Q: Let's take one small binder through a series of changes. The target is a PadR-like transcriptional regulator from Bacillaceae, or perhaps one domain of it, and the binder is a 65-residue minibinder.
Target sequence: MARNESLKQGELTDTMYYILITLLQPMHGYAIMQAIEKMTNGTLKIGPASMYTTLKKLKTKELIVEKLEENNKKVYLISNYGKTVLQKEVVRREMMVQHGKIALEGNINEEKME
Starting binder: MKRLTRSERRFVRRMRRELRKFPPEAAADFQAEFEAALADAETPGEFKKVVKKFKKLLKAMPEIF

Co-folded model of the target and the binder:
Amino acid sequence: MARNESLKQGELTDTMYYILITLLQPMHGYAIMQAIEKMTNGTLKIGPASMYTTLKKLKTKELIVEKLEENNKKVYLISNYGKTVLQKEVVRREMMVQHGKIALEGNINEEKME
Amino acid sequence: MKRLTRSERRFVRRMRRELRKFPPEAAADFQAEFEAALADAETPGEFKKVVKKFKKLLKAMPEIF
């Protein structure tokens, strides 16, 4: 069984990444799920089980805080530490994109010849 | 489909009933996640762990929604 959670400290899974982005504003869990689907034009759908598991991990890592509202629903928000981690992850992903673009451009140019 | 115990089949029926209280897409996603976890399980012990996990998640659904 492959674990896609084989991450170095400070790295985020795609699910964690998008959850932190939505939690730059306070949100309930269902609203998070809806916001991610809308933001990614349906390419990323996070089910309730995955959402619950990921929110628990983010809370344990202190990347988010939660507050129980008067209707017994939880509201989540990114922590200051979570903002720092998110900012670093954006930079890391931008570098990965540039590396991929450079490599693909080099191989495409090499295949042009005849 | 893999073989479930009587107790586990009872949970599946309860789960389907309880999921009607939530948006249809969320209910379908929850059930799909449950079925995927069951498909990955091979032993009676693993089936029991999947059911225990999803019982807990079903109880947490109102806090999420």
């Amino acid at each position: 069984m492959a674990r896609n959670e084989s991450l170095k400290q400070g790295e985020l899974t795609d699910t964690m990444y998008y959850i932190l982005i939505t939690l730059l504003q306070p949100m309930h869990g269902y609203a998070i799920m809806q916001a991610i689907e809308k933001m990614t034009n349906g390419t990323l759908k996070i089910g309730p089980a995955s959402m619950y598991t990921t929110l628990k991990k983010l809370k344990t890592k202190e990347l988010i805080v939660e507050k129980l509202e008067e209707n017994n629903k939880k509201v989540y928000l990114i922590s200051n530490y979570g903002k720092t981690v998110l900012q670093k992850e954006v930079v890391r992903r931008e570098m990965m994109v540039q590396h991929g673009k450079i490599a693909l451009e080099g191989n495409i140019n090499e295949e042009k010849m005849e | 489909m893999k073989r479930l115990t009587r107790s586990e089949r009872r949970f599946v029926r309860r789960m389907r009933r309880e999921l009607r209280k939530f948006p249809p897409e969320a209910a379908a996603d929850f059930q799909a996640e449950f079925e995927a976890a069951l498909a990955d399980a091979e032993t009676p012990g693993e089936f029991k762990k999947v059911v225990k996990k999803f019982k807990k998640l079903l109880k947490a659904m109102p806090e999420i929604f």
How does the starting design sit on the target?

A: Nowhere that can be trusted yet. The prediction finds no placement it is sure of, so no contact can be assigned to any binder residue. The chain is modelled as three helices with a short tail. PadR-family proteins are bacterial regulators that bind DNA, but only the surface matters here. Everything that follows, structures and outcomes alike, is computed by a model and not measured, so whether any of these designs really binds is unknown. Each round is compared with the parent, meaning the best design so far.

Q: The first round is F30L. F30 is on the binder's second helix, with no dependable contact to report. Does F30L reduce the binder's affinity for the target?

A: Yes, predicted affinity decreases, and the starting design stays the parent. L30 has no trustworthy contacts either. The swap trades a flat aromatic ring for a smaller, branched side chain, and lost aromatic surface may be the cause, though no contact confirms it.

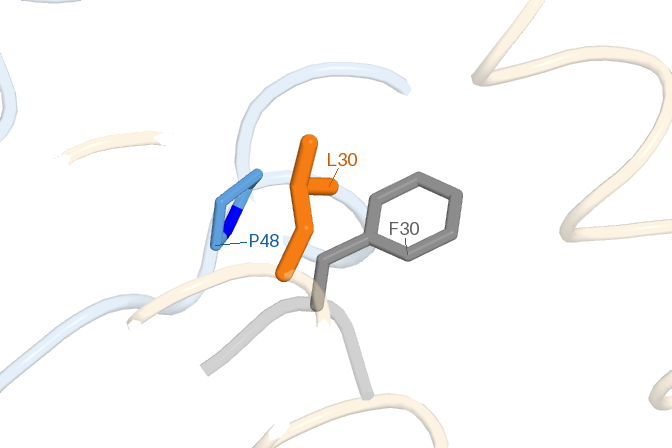
Close-up of F30L near the target's P48, with the old side chain in gray, the new one in orange and the target in blue. Here and below, any dashes link polar atoms that lie close in one sampled model; only those that persist from model to model count as bonds in the text.

Q: Next, F30L/K56R/I64V. K56 and I64 are on the third helix, and none of the three old residues has a reliable contact. Is binding impaired by this set?

A: Yes, it is predicted to be impaired, and the parent is unchanged. The placement remains uncertain. K56R keeps the positive charge and I64V only trims an oily side chain, so both are mild swaps. F30L also does worse alone, which makes it a suspect, but this round can't divide the blame.

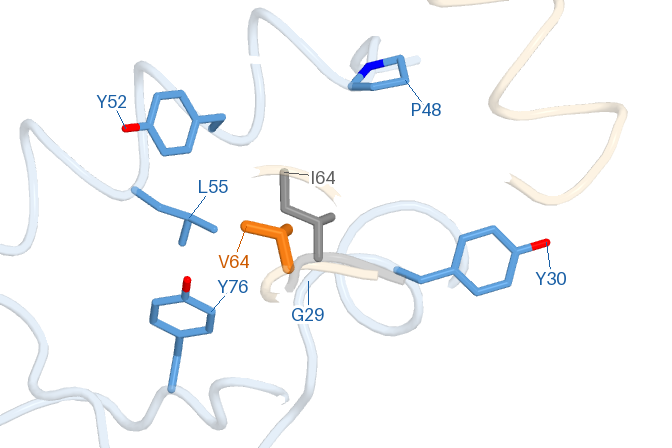
Close-up of I64V, with the target's G29, Y30, P48, Y52, L55 and Y76.

Q: What about a bigger ring at the same place? What does F30W do to the binder's affinity for the target, given that F30 still has no settled partner?

A: It lowers it, by prediction, so F30 stays in the parent. W30 gains no contact that can be relied on. Since both a smaller side chain and a larger one do worse here, size may matter at position 30, but that is a guess from the rankings alone.

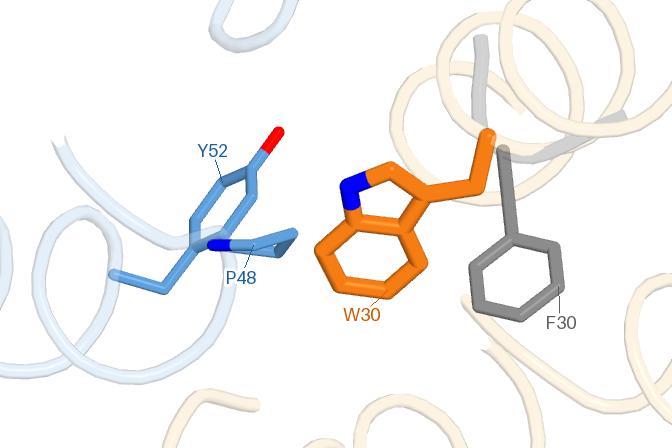
Close-up of F30W, with the old binder laid onto the new pose and the target's P48 and Y52 drawn.

Q: Now K21R/P24A/P62K. K21 is on the first helix, P24 on the second and P62 on the third, all without a dependable contact. Will the target be bound less tightly after these swaps?

A: Yes, less tightly, according to the prediction. The parent holds. No new contact emerges to explain the result. K21R preserves charge, while the other two replace prolines, one of them with a lysine. The binder is already rich in positive charge, as is the target, so another lysine may not help.

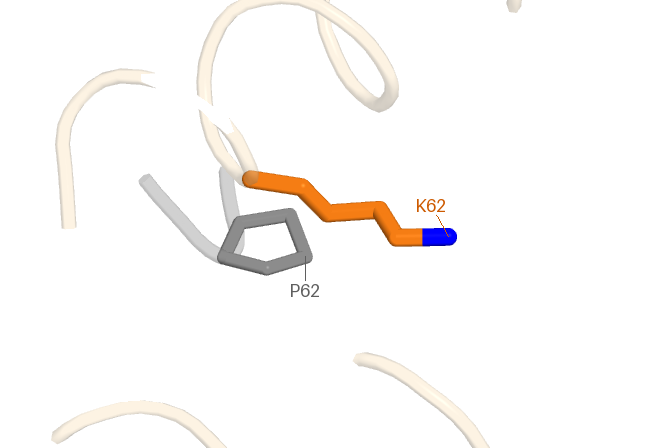
Close-up of P62K, where no target residue is close enough to be drawn.

Q: The next pair is E33H/E63L, on the second and third helices. Neither glutamate has an assigned contact. How does this double substitution alter the interaction between binder and target?

A: The interaction is predicted to be diminished, and both glutamates stay in the parent. H33 and L63 have no reliable contacts. Together the swaps remove two acidic side chains from a binder facing a lysine-rich protein, which is a plausible reason for the loss. The pair doesn't show which one matters more.

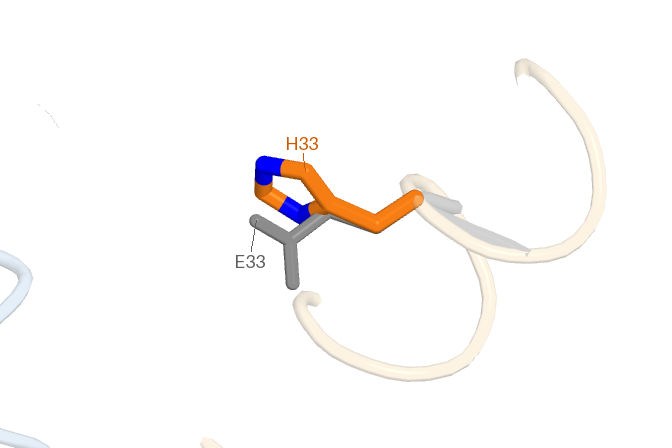
Close-up of E33H, with the old binder laid onto the new pose and no target residue close enough to be drawn.

Q: Then K56P, a single swap on the third helix, where K56 has no dependable partner. Would it be considered an affinity-maturing change?

A: No, the prediction is that it erodes affinity, and K56 remains. P56 has no trustworthy contact. The likely problem is the helix itself: proline fits poorly inside one, because its ring restricts the backbone and it lacks the N–H that helices use for hydrogen bonding.

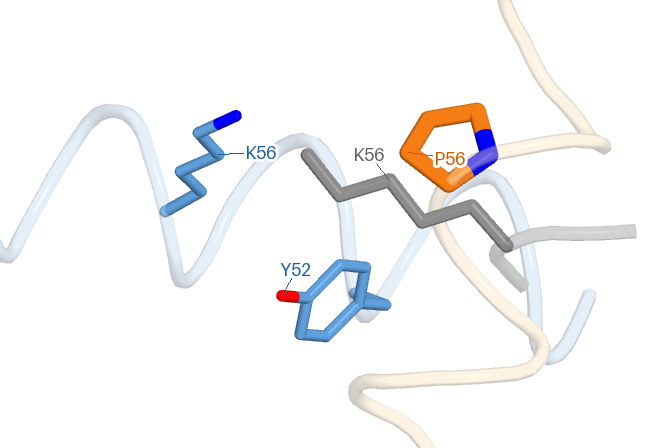
Close-up of K56P, with the target's Y52 and K56.

Q: Three more on that helix: K53E/L57M/A60T. Again the old residues have no settled contacts. Does this set reduce the binder's affinity for the target?

A: Yes, affinity is expected to decrease, and the parent is kept. The new residues have no contacts worth trusting. K53E reverses a charge, L57M swaps one oily side chain for a more flexible one, and A60T adds bulk and a polar group. Nothing here shows which of them does the harm.

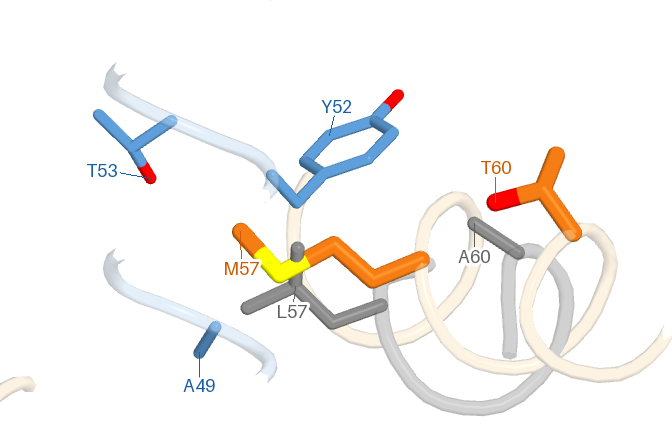
Close-up of L57M and A60T, with the target's A49, Y52 and T53.

Q: Back to the end of the third helix, with P62I alone. P62 has no known contact. Is binding impaired by it?

A: Yes, impaired, in the model's estimate, so P62 stays. I62 has no dependable target contact either, and the contacts leave the result unexplained. The proline may matter more for the shape of the chain's end than for touching the target, but that is only an inference.

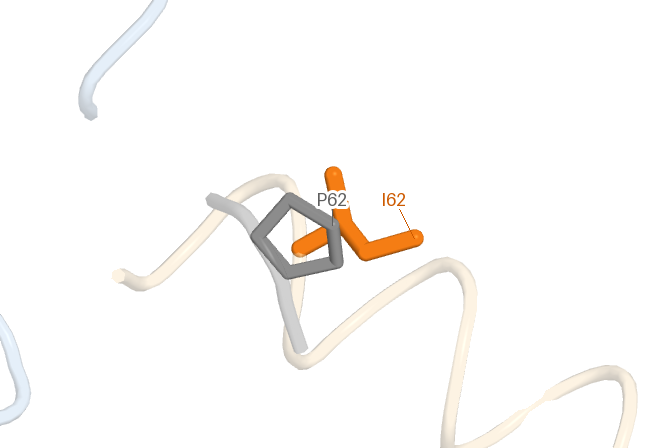
Close-up of P62I, where no target residue is close enough to be drawn.

Q: Next, E33W/F65Y. E33 is on the second helix and F65 in the tail, and both still lack a reliable contact. What does the pair do to the binder's affinity for the target?

A: It lowers it, by prediction, and the starting design is still the parent. Neither W33 nor Y65 gains a contact that can be trusted. E33W gives up a negative charge for a large ring, while F65Y only adds a hydroxyl to a ring. The first is the more drastic swap, but the two aren't separated.

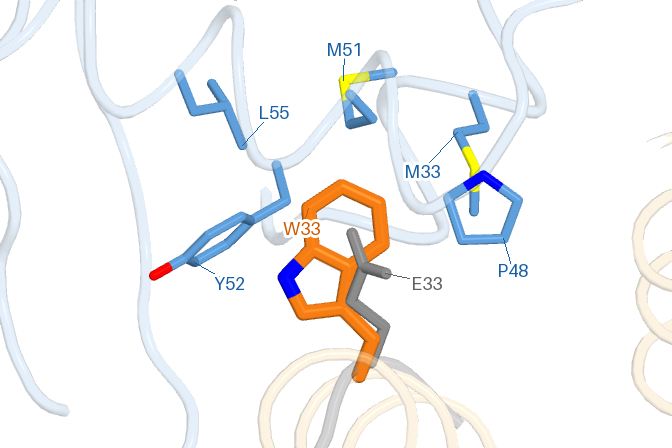
Close-up of E33W, with the old binder laid onto the new pose and the target's M33, P48, M51, Y52 and L55 drawn.

Q: Now K53F, alone. K53 is on the third helix and has no assigned contact. Will the target be bound less tightly after K53F?

A: No, more tightly, by prediction, and K53F is carried forward into a new parent. The model now commits to a placement, with F53 lying against the target's A49, Y52 and T53. A likely reason is that an oily aromatic ring suits that surface better than a charged lysine does.

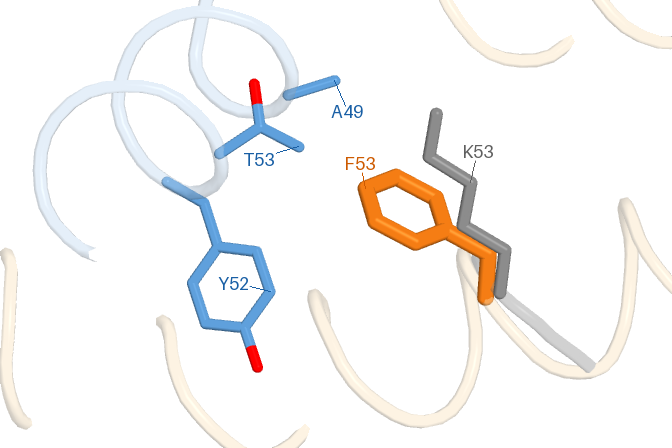
Close-up of K53F, with the target's A49, Y52 and T53.

Q: With a placement to work from, the next round is L57I/F65W. In the parent, L57 lies against the target's P48, A49 and Y52. F65 rests on Y30, M33 and P48, and its backbone hydrogen-bonds to K73. How does this double substitution alter the interaction?

A: The interaction is predicted to be enhanced, and both swaps join K53F in the parent. I57 keeps A49 and Y52 but leaves P48. W65 keeps all of F65's contacts, including the backbone bond, and adds G29 and M51. Elsewhere, the binder's D29 moves from P48 to K45, and F53 lets go of A49 and Y52. Both positions stay hydrophobic, which probably suits this oily patch, but the gain can't be assigned to either swap.

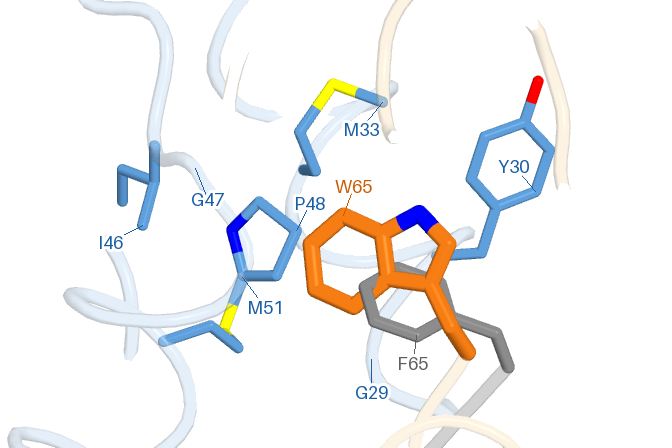
Close-up of F65W, with the target's G29, Y30, M33, I46, G47, P48 and M51.

Q: Next is E63W, near the end of the third helix. E63 lies along the target's K74, forms a salt bridge with it and pairs with it backbone to backbone. Would E63W be considered an affinity-maturing change?

A: No, it is predicted to erode affinity, and by a large margin. The parent keeps E63. With W63 the model loses its confident placement, so no new contacts can be named. Tryptophan has no negative charge to offer K74, and losing that salt bridge is the likeliest reason.

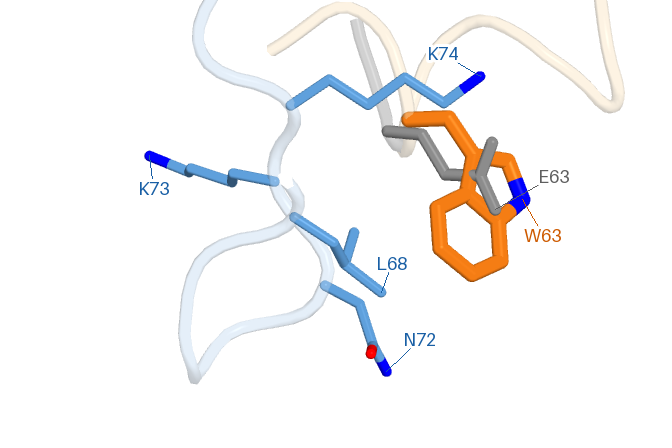
Close-up of E63W, with the target's L68, N72, K73 and K74.

Q: Now D29N/F30L/I57T. D29 lies over the target's K45 and G47 and forms a salt bridge with K45. F30 rests on P48, and I57 on A49 and Y52. Does this set reduce the binder's affinity for the target?

A: Yes, affinity is predicted to fall sharply, and none of the three is kept. The confident placement disappears again. D29N removes the charge that pairs with K45, F30L gives up a ring, and I57T puts a polar group against an oily patch. Any of these could hurt, and the round can't rank them, although F30L also does worse alone in the starting design.

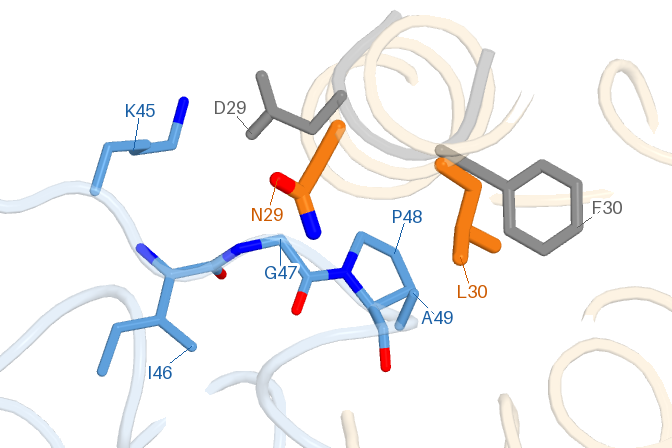
Close-up of D29N and F30L, with the variant laid onto the earlier design's pose and the target's K45, I46, G47, P48 and A49 drawn.

Q: Next, A26M/I64V/W65F. A26, on the second helix, only grazes the target's P48. I64 pairs backbone to backbone with G29 and rests on Y52. W65 covers G29, Y30, M33, P48 and M51, with its backbone bonded to K73. Is binding impaired by these swaps?

A: Not at all; it is predicted to be greatly enhanced, and all three enter the parent. M26 now reaches Y30, M33 and P48. V64 keeps the backbone pairing but rests on Y76 instead of Y52. F65 holds every contact W65 has, so tryptophan's extra size isn't needed for them. D29 no longer lies against K45, though their salt bridge remains, and the binder's K56 moves off Y52. The longer, oily side chain at 26 is a likely contributor, but no round tests it alone.

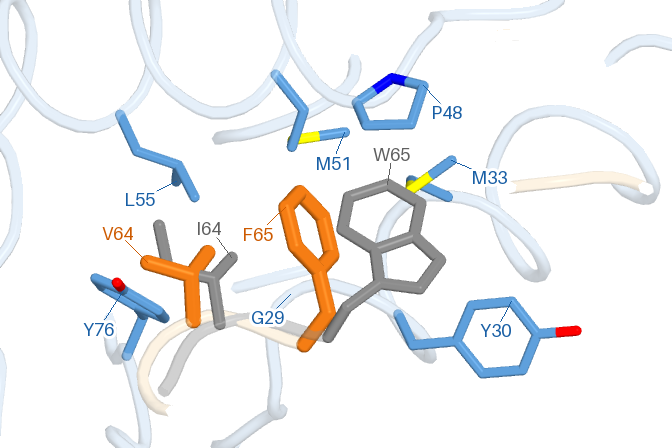
Close-up of W65F and I64V, with the target's G29, Y30, M33, P48, M51, L55 and Y76.

Q: Now D29Y/E33N, both on the second helix. D29 holds its salt bridge with the target's K45. E33 rests on G47 and A49, and its side chain hydrogen-bonds to the backbone of A49 and S50 and to S50 itself. What does the pair do to the binder's affinity for the target?

A: It lowers it, with a large predicted drop, and the parent keeps both acids. Y29 does spread over M33, K45, G47 and P48, but it has no charge to pair with K45. N33 keeps only A49 and loses the hydrogen bonds. The binder's K56 returns to Y52, while F65 loses M33. The likely lesson is that added surface contact doesn't make up for lost charge and hydrogen bonding, though the two swaps are not separated.

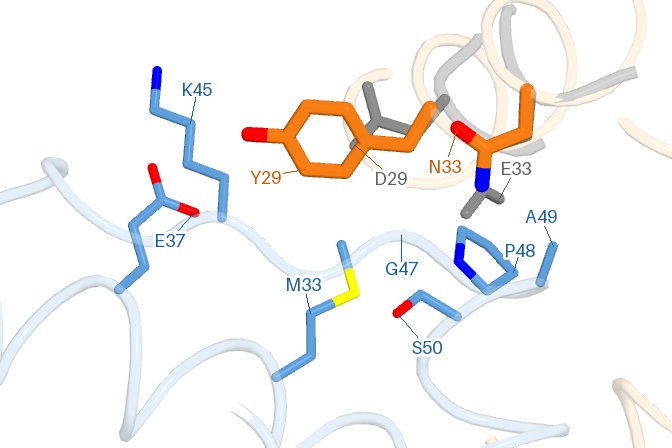
Close-up of D29Y and E33N, with the target's M33, E37, K45, G47, P48, A49 and S50.

Q: Away from those contacts, the next round is R14E/E25K, on the first and second helices. Neither old residue has a lasting contact with the target. Will the target be bound less tightly after these swaps?

A: No, about equally tightly, as far as the model can tell, and the parent stays as it was. E14 still touches nothing lasting. K25 forms a salt bridge with the target's E37, which sounds helpful, yet the ranking barely moves. Perhaps that bridge adds little, or R14E offsets it; the contacts don't settle the matter.

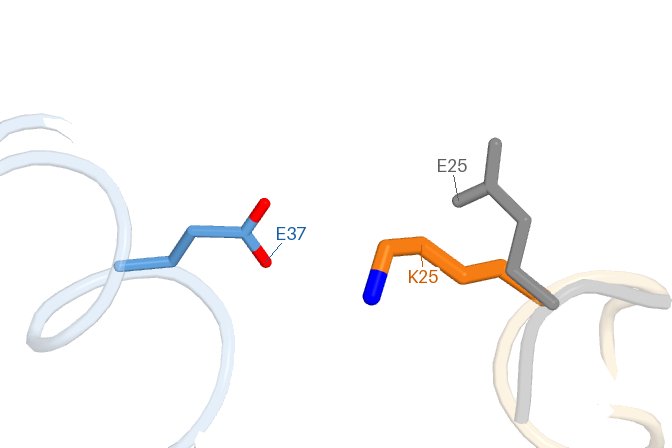
Close-up of E25K, with the target's E37.

Q: E25K comes again in S7D/E25K/A36Q. S7 is on the first helix and A36 on the second, and none of the three old residues has a lasting target contact. How does this set alter the interaction?

A: It leaves the interaction essentially unaltered, by prediction, so the parent doesn't change. K25 again pairs with E37, while D7 and Q36 find no lasting partner. The same salt bridge therefore appears in two different sets without a visible benefit, which hints that its contribution is small.

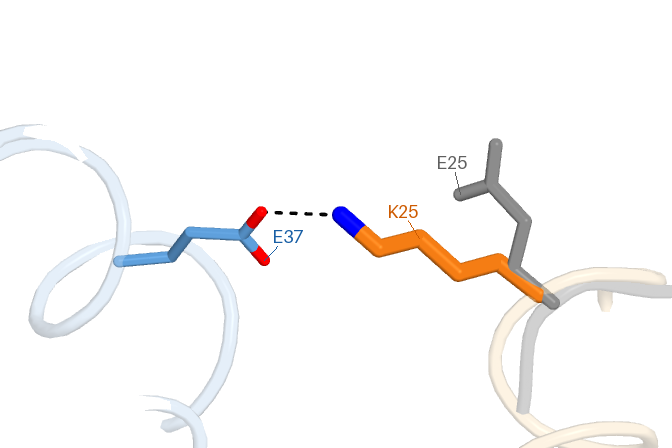
Close-up of E25K in the set with S7D and A36Q, with the target's E37.

Q: Next, D29N/E33V/F65M. In the parent, D29 pairs with K45, and E33 rests on G47 and A49 while hydrogen-bonding around A49 and S50. F65 covers G29, Y30, M33, P48 and M51, with its backbone bonded to K73. Would this be considered an affinity-maturing change?

A: No, it is predicted to erode affinity badly, and all three swaps are dropped. The confident placement is lost, so N29, V33 and M65 have no contacts to report. The set removes two negative charges and an aromatic ring at once. Losing the acids is a likely part of the damage, but the shares can't be told apart.

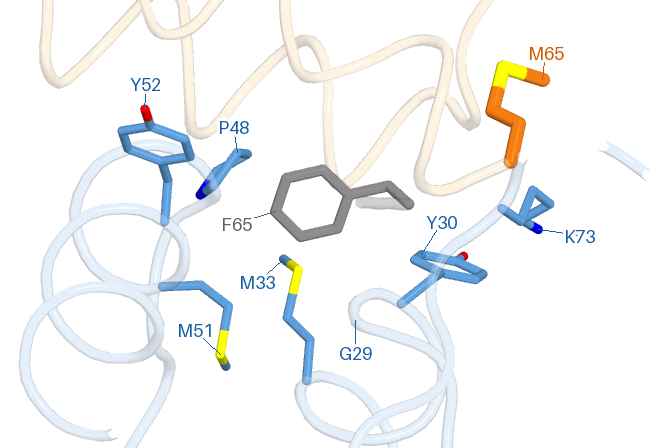
Close-up of F65M, with the variant laid onto the earlier design's pose and the target's G29, Y30, M33, P48, M51, Y52 and K73 drawn.

Q: Which design stands as the overall best, and how does it differ from the start?

A: It is the parent formed by A26M/I64V/W65F. Compared with the start it carries A26M, K53F, L57I and I64V; position 65 goes from F to W and back to F. It is predicted to bind far better than the starting design, and its placement is confident.
Final binder: MKRLTRSERRFVRRMRRELRKFPPEMAADFQAEFEAALADAETPGEFKKVVKFFKKILKAMPEVF

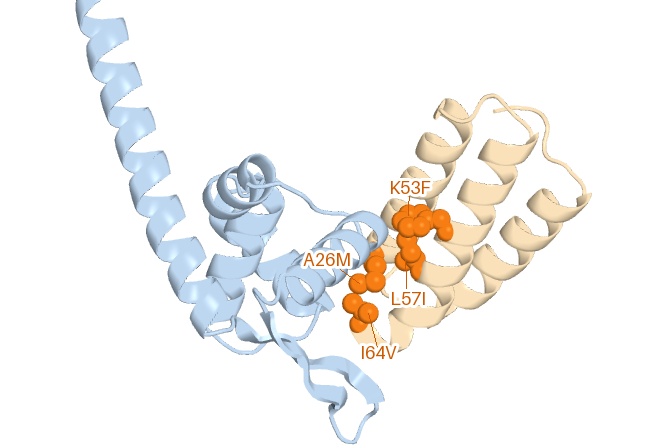
The whole final complex, with the target in pale blue, the binder in pale orange and the side chains that differ from the start as orange spheres.

Q: So what does this target want from a binder?

A: The predictions favor an oily core flanked by acids. In the core, the target offers Y30, M33, P48, A49, M51 and Y52. Position 65 favors an aromatic: F and W both appear in improved designs, while Y and M appear only in sets that do worse. M suits position 26 and I suits 57, though neither is tested alone. F30 rests on P48, and L and W each do worse there in the starting design. V64 pairs with G29 through its backbone. F54, A60, M61 and P23 add smaller oily contacts. K53F is the clearest single gain, although F53 has no listed contact in the final design, so its role there is uncertain.

Around the core, the target's lysines call for negative charge. D29 pairs with K45, and E63 sits by K74, where E63W alone costs a great deal. E33 hydrogen-bonds around A49 and S50. Every swap tried at 29 or 33 falls in a round that does worse, though always in company.

What to avoid, then, is neutralizing those acids, putting polar groups into the oily patch, or placing proline inside the third helix. The binder's K56 also sits near the target's own K56, an unfavorable match of like charges. K56R and K56P don't help, and an acid there is untested. Swaps at 7, 14, 25 and 36 look nearly neutral, so the predictions favor spending effort on the core and its acids first.